Designing a minibinder against a prolyl-tRNA synthetase associated domain

A loop phenylalanine was the landmark of this site, offering a binder both an aromatic ring to lean on and a stretch of backbone to hydrogen bond with. It belonged to our target, a prolyl-tRNA synthetase associated domain-containing protein from Bacillales.

The target sequence was: MDKDKKVYYTLEQLDIDYTVQQHEAVFTSEDVKAITPAIKGMHCKNLFLRNKKGDVHYLAVLPDTKNLNLKELSKTIDSTNLSFASPGRLNKYLKVEPGSVSIFSLINDDDTNVKLIIDRDILECNVINFHPNINTATISLPIDGFYKYIKTLNNDITYIS

The starting minibinder, 68 residues long, was: EEPVTLEEIDEIIEELAREILKDFKPDKIEKVIEELIKFHRFYFSQNPGLTKSDFIENARNNVEDYLQ

Predicted starting complex, target first:
């Protein structure tokens, strides 16, 4: 099943309302800025991280306007030094390319290997946006739909401020 | 301490990969370098402000993964 179609199928099976907008591939922060005016709502960074040993992985989701301080985060979640996880790890655990990482990548984490870290600031919206595991489209969904999706996850979830 | 620059990102990854993966075939080393440069430039653009020393630690961890 195509990477994005698995996301649409999941949302439809959960009876979650959403819309999809197609756009040119997003590879850089400049590319993200090019689509933001046309797609309203909360835009997020989705950062795939690992601890120092590399036996624990995290997906951190925060507003695209904030920067993640890895040292502060490691203290907050009581982890050893955190690093951005390599493309090989990203492919192994989430089966997506670096520019396509999103909250919906957790659909591919069958064994619940990835711990979800949510910055509470992303919840301050009526509509939230994520890639459907491809970087040429963006899903927009109501925040209530986001909560409904999150409730289906078996992954450990930690909220941070 | 000053944030790492784009030029430094490339240099650091190349140096680490050639040092750590020295026993790999040359074609493999070059592919790893290319992949990791694209990857780290992407995360740097999304999350700037890492110091050079912090970036080296981050990059070393990711290069060492290829020794698995």
């Amino acid at each position: 099943m195509d990477k994005d179609k698995k996301v649409y199928y999941t949302l439809e099976q959960l009876d979650i309302d959403y819309t999809v907008q197609q756009h040119e591939a997003v590879f850089t922060s400049e590319d993200v800025k090019a689509i933001t005016p046309a797609i309203k709502g909360m835009h997020c960074k989705n950062l795939f991280l690992r601890n120092k040993k590399g036996d624990v992985h995290y997906l951190a989701v925060l507003p695209d306007t904030k920067n993640l301080n890895l040292k502060e985060l490691s203290k907050t979640i009581d982890s050893t030094n955190l690093s951005f996880a390599s493309p090989g790890r990203l492919n192994k655990y989430l089966k997506v390319e670096p520019g396509s990482v999103s909250i919906f990548s957790l659909i591919n984490d069958d064994d619940t290997n990835v711990k979800l870290i949510i910055d509470r600031d992303i919840l301050e919206c009526n509509v939230i946006n994520f890639h459907p595991n491809i970087n040429t489209a963006t899903i927009s969904l109501p925040i209530d739909g986001f909560y409904k999706y999150i409730k289906t996850l078996n992954n450990d979830i930690t909220y941070i401020s | 301490e000053e944030p790492v620059t784009l030029e430094e990102i490339d240099e650091i990854i190349e140096e680490l990969a050639r040092e750590i993966l020295k026993d790999f075939k040359p074609d493999k080393i070059e592919k790893v370098i290319e992949e990791l440069i694209k990857f780290h430039r992407f995360y740097f653009s999304q999350n700037p402000g890492l110091t050079k020393s912090d970036f080296i630690e981050n990059a070393r961890n990711n290069v060492e993964d290829y020794l698995q």

The binder met that phenylalanine, the target's F84, with its second and third helices and the loop between them. Each step mutated the parent sequence, meaning the best design up to that point. All structures and binding effects here were computed, not measured, and may be mistaken.

1. D65G appeared to impair predicted binding to the target. In the binder's third helix, D65 had formed salt bridges with the target's R50 and R89. With glycine, the binder could not be placed reliably. Losing the negative charge was a likely cause, though glycine can also loosen a helix.

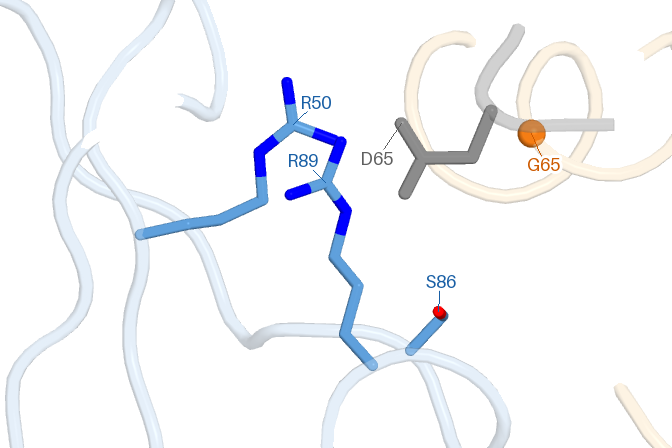
D65G beside the target's R50, S86 and R89, with the old side chain gray, the new one orange and target residues blue. The close-ups each come from a single predicted structure, whose polar contacts are dashed; the text counts only contacts that most of the models share.

2. Relative to the parent sequence, P48S with D65Y seemed to disfavor complex formation in the model. The binder's loop residue P48 had rested against the target's N67, and tyrosine at 65 offered the target's arginines no opposite charge. No dependable arrangement emerged, so the proline's share of the loss was unclear.

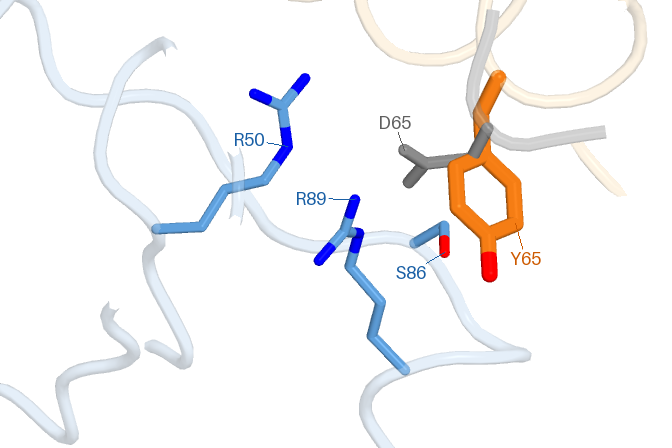
D65Y with the target's R50, S86 and R89.

3. The F42Y and N47Q variant was expected to bind about as well as the parent sequence. In the second helix, tyrosine kept the phenylalanine's contacts with the target's F27, P98 and G99. In the loop, glutamine preserved the hydrogen bond to the target's L68 backbone and also reached its K45 and L47. The extra contacts brought no net benefit, and neither mutation was kept.

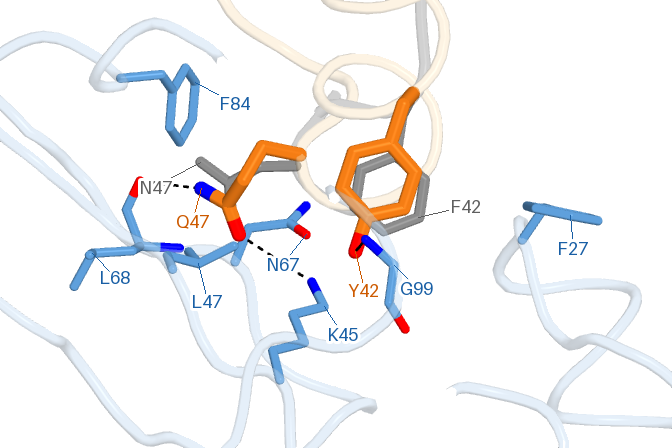
N47Q and F42Y among the target's F27, K45, L47, N67, L68 and F84.

4. The Q46H and D65Q variant was a worse predicted binder than the parent sequence. The binder's Q46, in the second helix, had bonded to the target's K45 through its own backbone, which histidine could in principle also do. No trustworthy complex was obtained, and the missing charge at 65 was again a suspect.

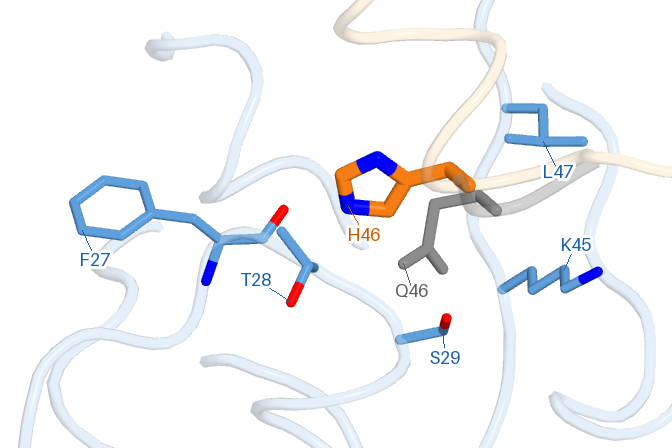
Q46H near the target's T28, S29 and K45.

5. E57Q with N58S appeared to improve predicted binding. In the third helix, position 57 gave up a salt bridge to the target's K52 and formed hydrogen bonds with its K71 and the backbone of its L82. Serine at 58 kept the asparagine's bond to the target's F84 backbone using a shorter side chain, perhaps letting the helix settle closer. Elsewhere, the binder's L50 came against the target's F84. Neither mutation could be credited alone, and both entered the parent sequence.

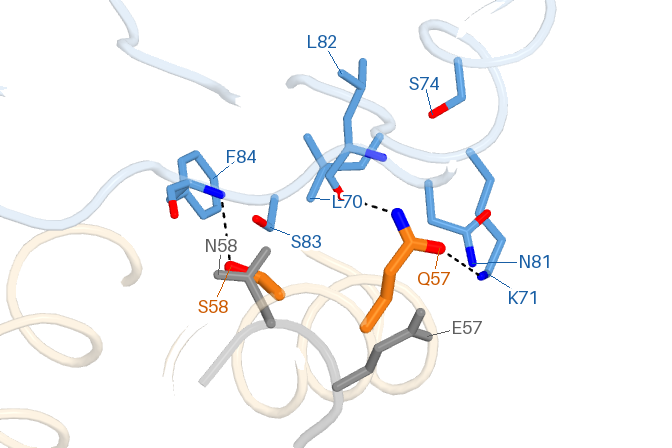
E57Q and N58S with the target's K71, N81, L82, S83 and F84.

6. Against this new parent, F42H with N62Q seemed to leave modelled complex formation unaffected. Histidine exchanged some packing for hydrogen bonds to the backbone of the target's F27 and P98. In the third helix, glutamine still bonded to the target's F84 backbone and now lay along its A85 and S86. Bonds from the binder's D54 and Q57 to the target's L70 and K71 were lost, possibly offsetting these gains. The parent stood.

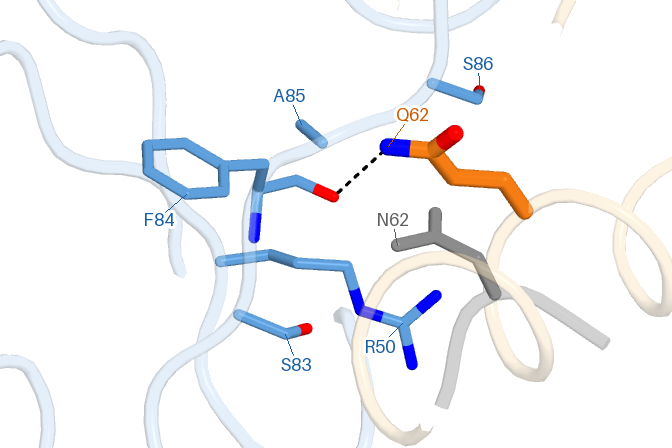
N62Q beside the target's F84, A85 and S86.

7. The N61Q and E64V variant was predicted to bind less avidly than the parent sequence. Both mutations lay in the third helix. Position 61 kept its hydrogen bond to the target's S83 but lost a backbone bond to the target's R50, while the binder's D54 drew away from the target's L70. Position 64 had no lasting contact before or after, so any effect there was probably indirect.

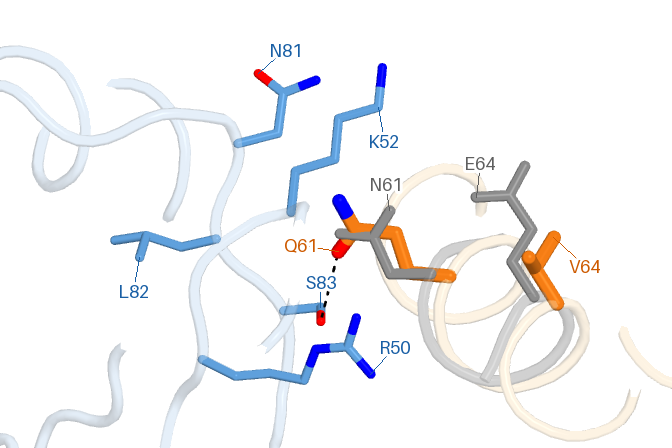
N61Q and E64V near the target's R50, K52 and S83.

8. The F39Y and N62Q variant was a better predicted binder than the parent sequence. In the second helix, tyrosine gave up contact with the target's F84, reached its P98 and added a hydrogen bond to its A85 backbone. Glutamine behaved as in step 6. That made the new hydroxyl an attractive explanation, although no variant isolated it. Both mutations were carried forward.

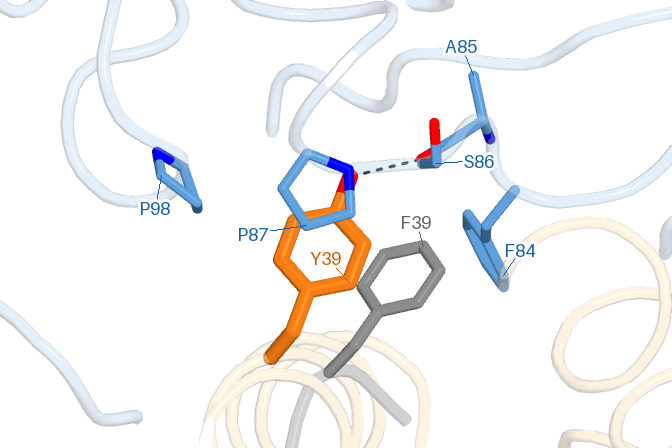
F39Y with the target's F84, A85, S86, P87 and P98.

9. S58Y appeared to impair predicted binding severely. The serine had nestled against the target's F84 and bonded to its backbone. With tyrosine, no convincing binding mode was found, presumably because a large ring could not fit where the helix ran so close to the target.

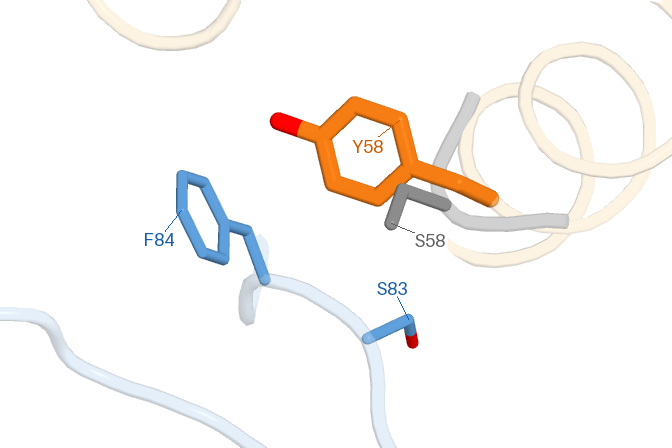
S58Y next to the target's S83 and F84.

10. Relative to the parent sequence, S58I seemed to disfavor modelled complex formation strongly. Isoleucine touched the target's S83 and F84 but had no hydroxyl for the backbone bond. The binder's L50 and D54 also lost their packing against the target's F84 and L70, respectively, suggesting that the branched side chain pushed the surfaces apart. Serine stayed.

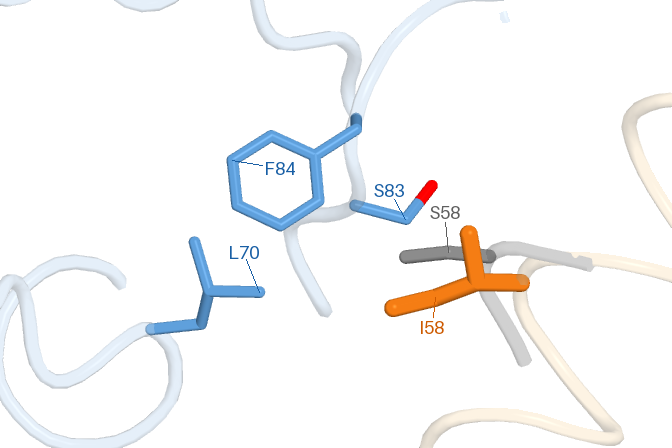
S58I with the target's L70, S83 and F84.

11. The N47M and D65T variant was expected to bind far less avidly than the parent sequence. Methionine lacked the amide suited to bonding with the target's L68 backbone, and threonine could not form salt bridges with its R50 and R89. The complex was too uncertain to interpret, but removing polar anchors from both the loop and the third helix plausibly explained the large loss.

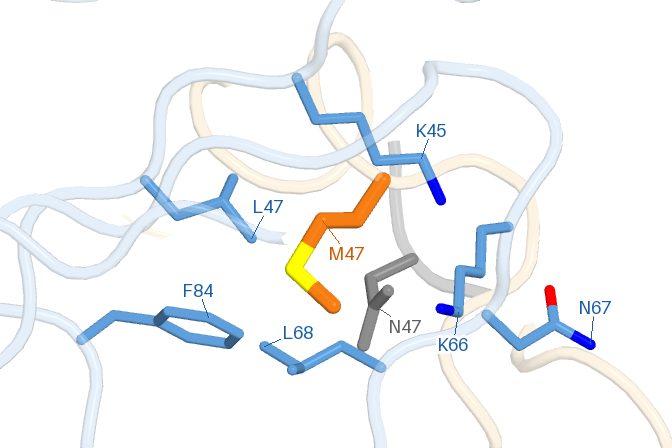
N47M among the target's K45, L47, N67, L68 and F84.

12. The E1Q and Y43F variant was, by prediction, as good a binder as the parent sequence. The binder's first residue lost its salt bridge with the target's K71, while phenylalanine in the second helix covered the target's L47 and F84 as tyrosine had. Apparently neither that bridge nor the hydroxyl mattered much. The parent was retained.

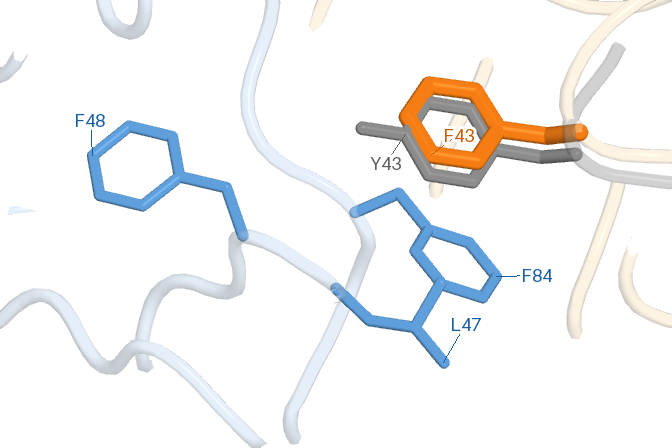
Y43F beside the target's L47, F48 and F84.

13. L50I with N61Q appeared to impair computed binding. Isoleucine in the loop still met the target's F84, and glutamine still bonded to its S83. However, the binder's D54 and S58 no longer packed against the target's L70 and F84, respectively. Together with step 7, this hinted that extra length at 61 disturbed the seating of the third helix.

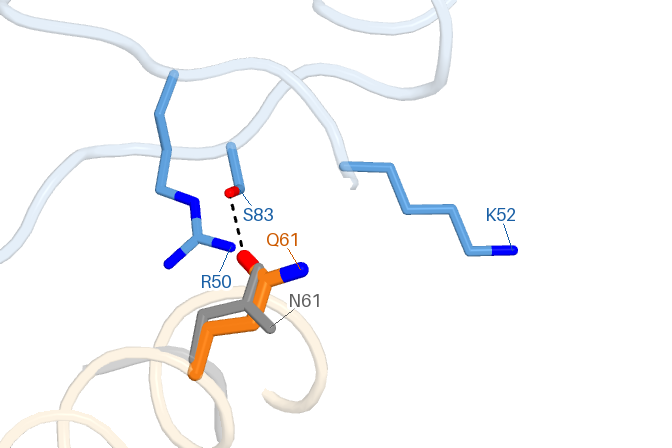
N61Q with the target's R50, K52 and S83.

14. Compared with the parent sequence, L36Y with F42Y seemed to disfavor complex formation in the model. Both second-helix positions kept their partners, with 36 on the target's P87, and the binder's Y42 even added a bond to the target's P98 backbone. The contacts did not explain the loss.

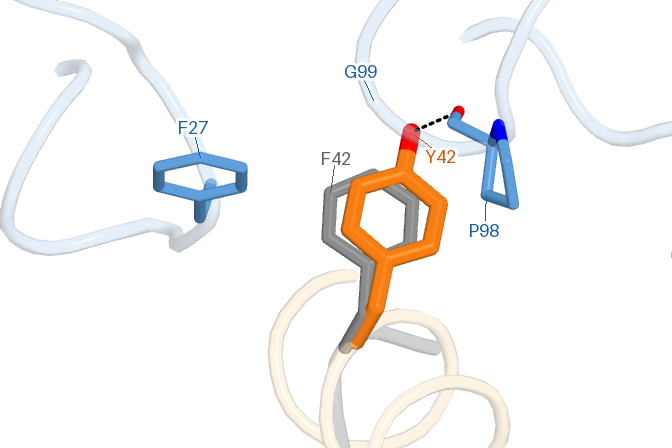
F42Y against the target's F27, P98 and G99.

15. The Y39H and D54E variant was predicted to bind less avidly than the parent sequence. Histidine kept the bond to the target's A85 backbone but no longer packed along its A85 and S86. In the third helix, glutamate kept the salt bridge to the target's K71 but left its L70. Either loss of close fit could have been responsible.

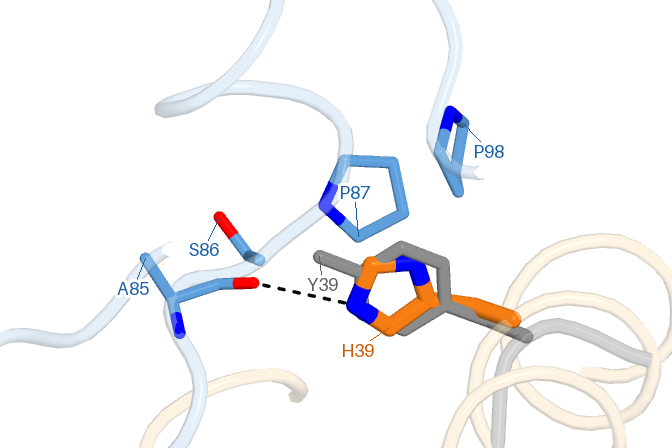
Y39H with the target's A85, S86, P87 and P98.

16. The Q46L and D54E variant was a worse modelled binder than the parent sequence. Leucine preserved the backbone bond to the target's K45. Glutamate this time lost both the contact with the target's L70 and the salt bridge to its K71, suggesting that the longer acid fitted poorly.

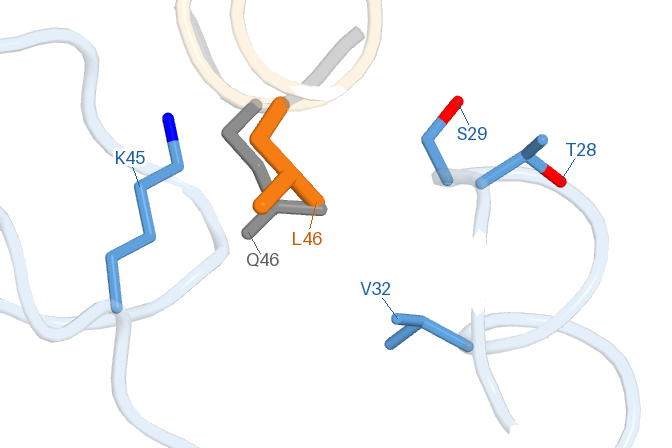
Q46L near the target's T28, S29, V32 and K45.

17. F42H with D54E appeared to impair predicted binding. Histidine stayed on the target's F27, P98 and G99 and bonded to the F27 backbone, whereas glutamate only grazed the target's N69, L70 and K71. Because F42H had been tolerated in step 6, suspicion fell mainly on D54E.

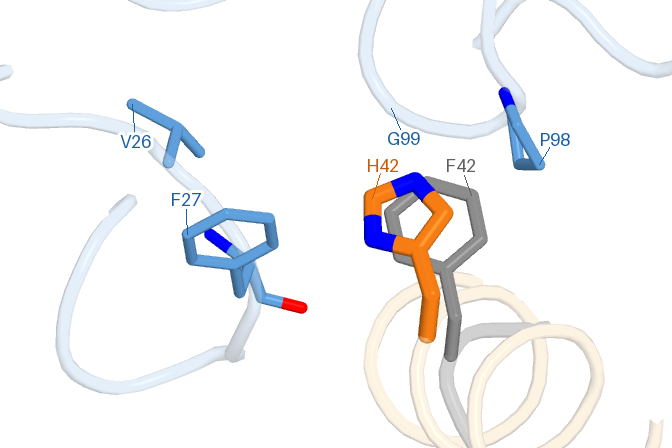
F42H beside the target's V26, F27, P98 and G99.

18. Relative to the parent sequence, L36F with Q62G seemed to leave computed complex formation unchanged. Phenylalanine took over the leucine's place on the target's P87. Glycine lost the bond to the target's F84 backbone and merely brushed its S86. The side chain at 62 thus looked dispensable, unless the new ring compensated for it. Neither mutation was adopted.

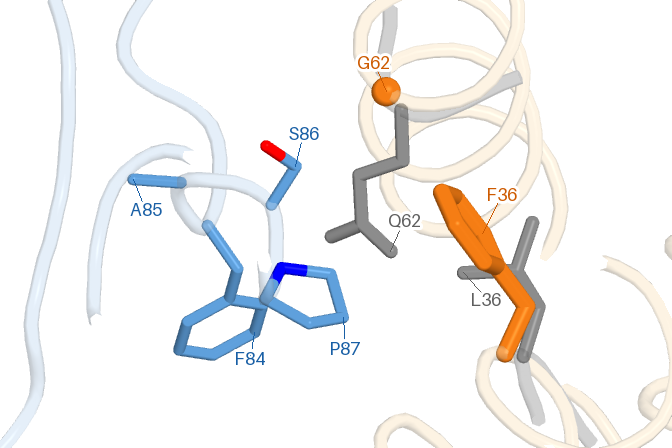
Q62G and L36F with the target's F84, A85, S86 and P87.

19. The Y43L variant was predicted to bind far more avidly than the parent sequence. Leucine let go of the target's L47 but stayed against its F84. Meanwhile, the binder's Y39 reached the target's L90, and the binder's Q57 bonded to the target's L82 backbone. Since phenylalanine here had made no apparent difference in step 12, the gain probably came from replacing the ring with a smaller hydrophobic group that let both helices seat better. The mutation was kept.

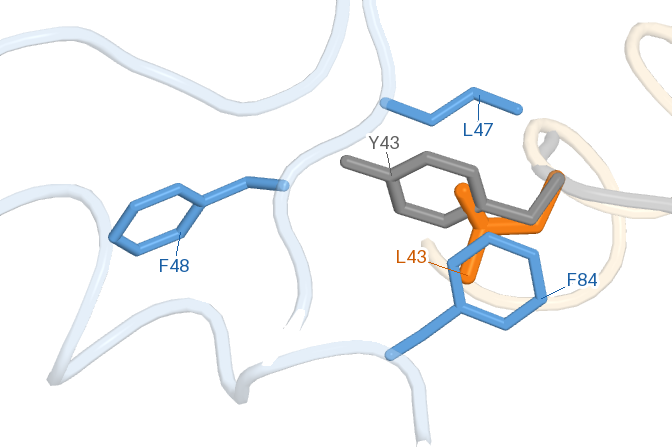
Y43L next to the target's L47, F48 and F84.

The best design therefore carried F39Y, Y43L, E57Q, N58S and N62Q. It was a far better predicted binder than the start, with a confidently modelled interface.

Its sequence was: EEPVTLEEIDEIIEELAREILKDFKPDKIEKVIEELIKYHRFLFSQNPGLTKSDFIQSARNQVEDYLQ

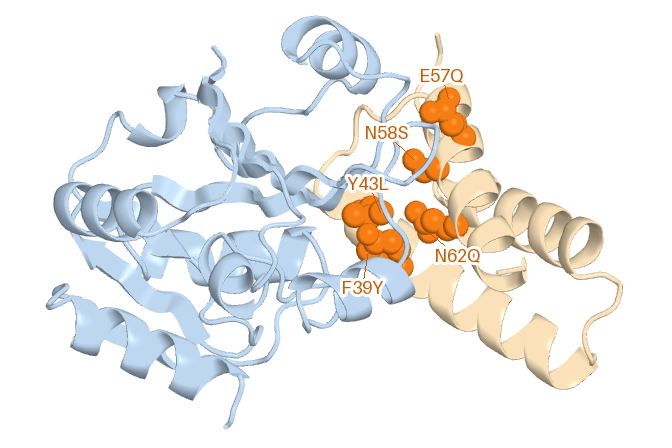
The whole final complex, with the target pale blue, the binder pale orange and side chains that differ from the start as orange spheres.

So what did this target want from a binder? The predictions favored a close fit around its F84, with leucine at binder position 43 in preference to an aromatic ring, and a small hydrogen-bonding serine at 58. They favored tyrosine at 39, bonding to the target's A85 backbone and packing against its P87 and P98. Around that core, they favored aspartate at 65 for the target's R50 and R89 and, on the evidence of paired mutations, aspartate at 54 for its L70 and K71, asparagine at 61 for its S83, and an amide at 47 for its L68 backbone.

Binder positions 1, 42 and 62 looked more forgiving. The predictions argued against removing the charge at 65, putting a bulky side chain at 58 and, less certainly, lengthening 54 or 61, even with the same chemical group at the tip.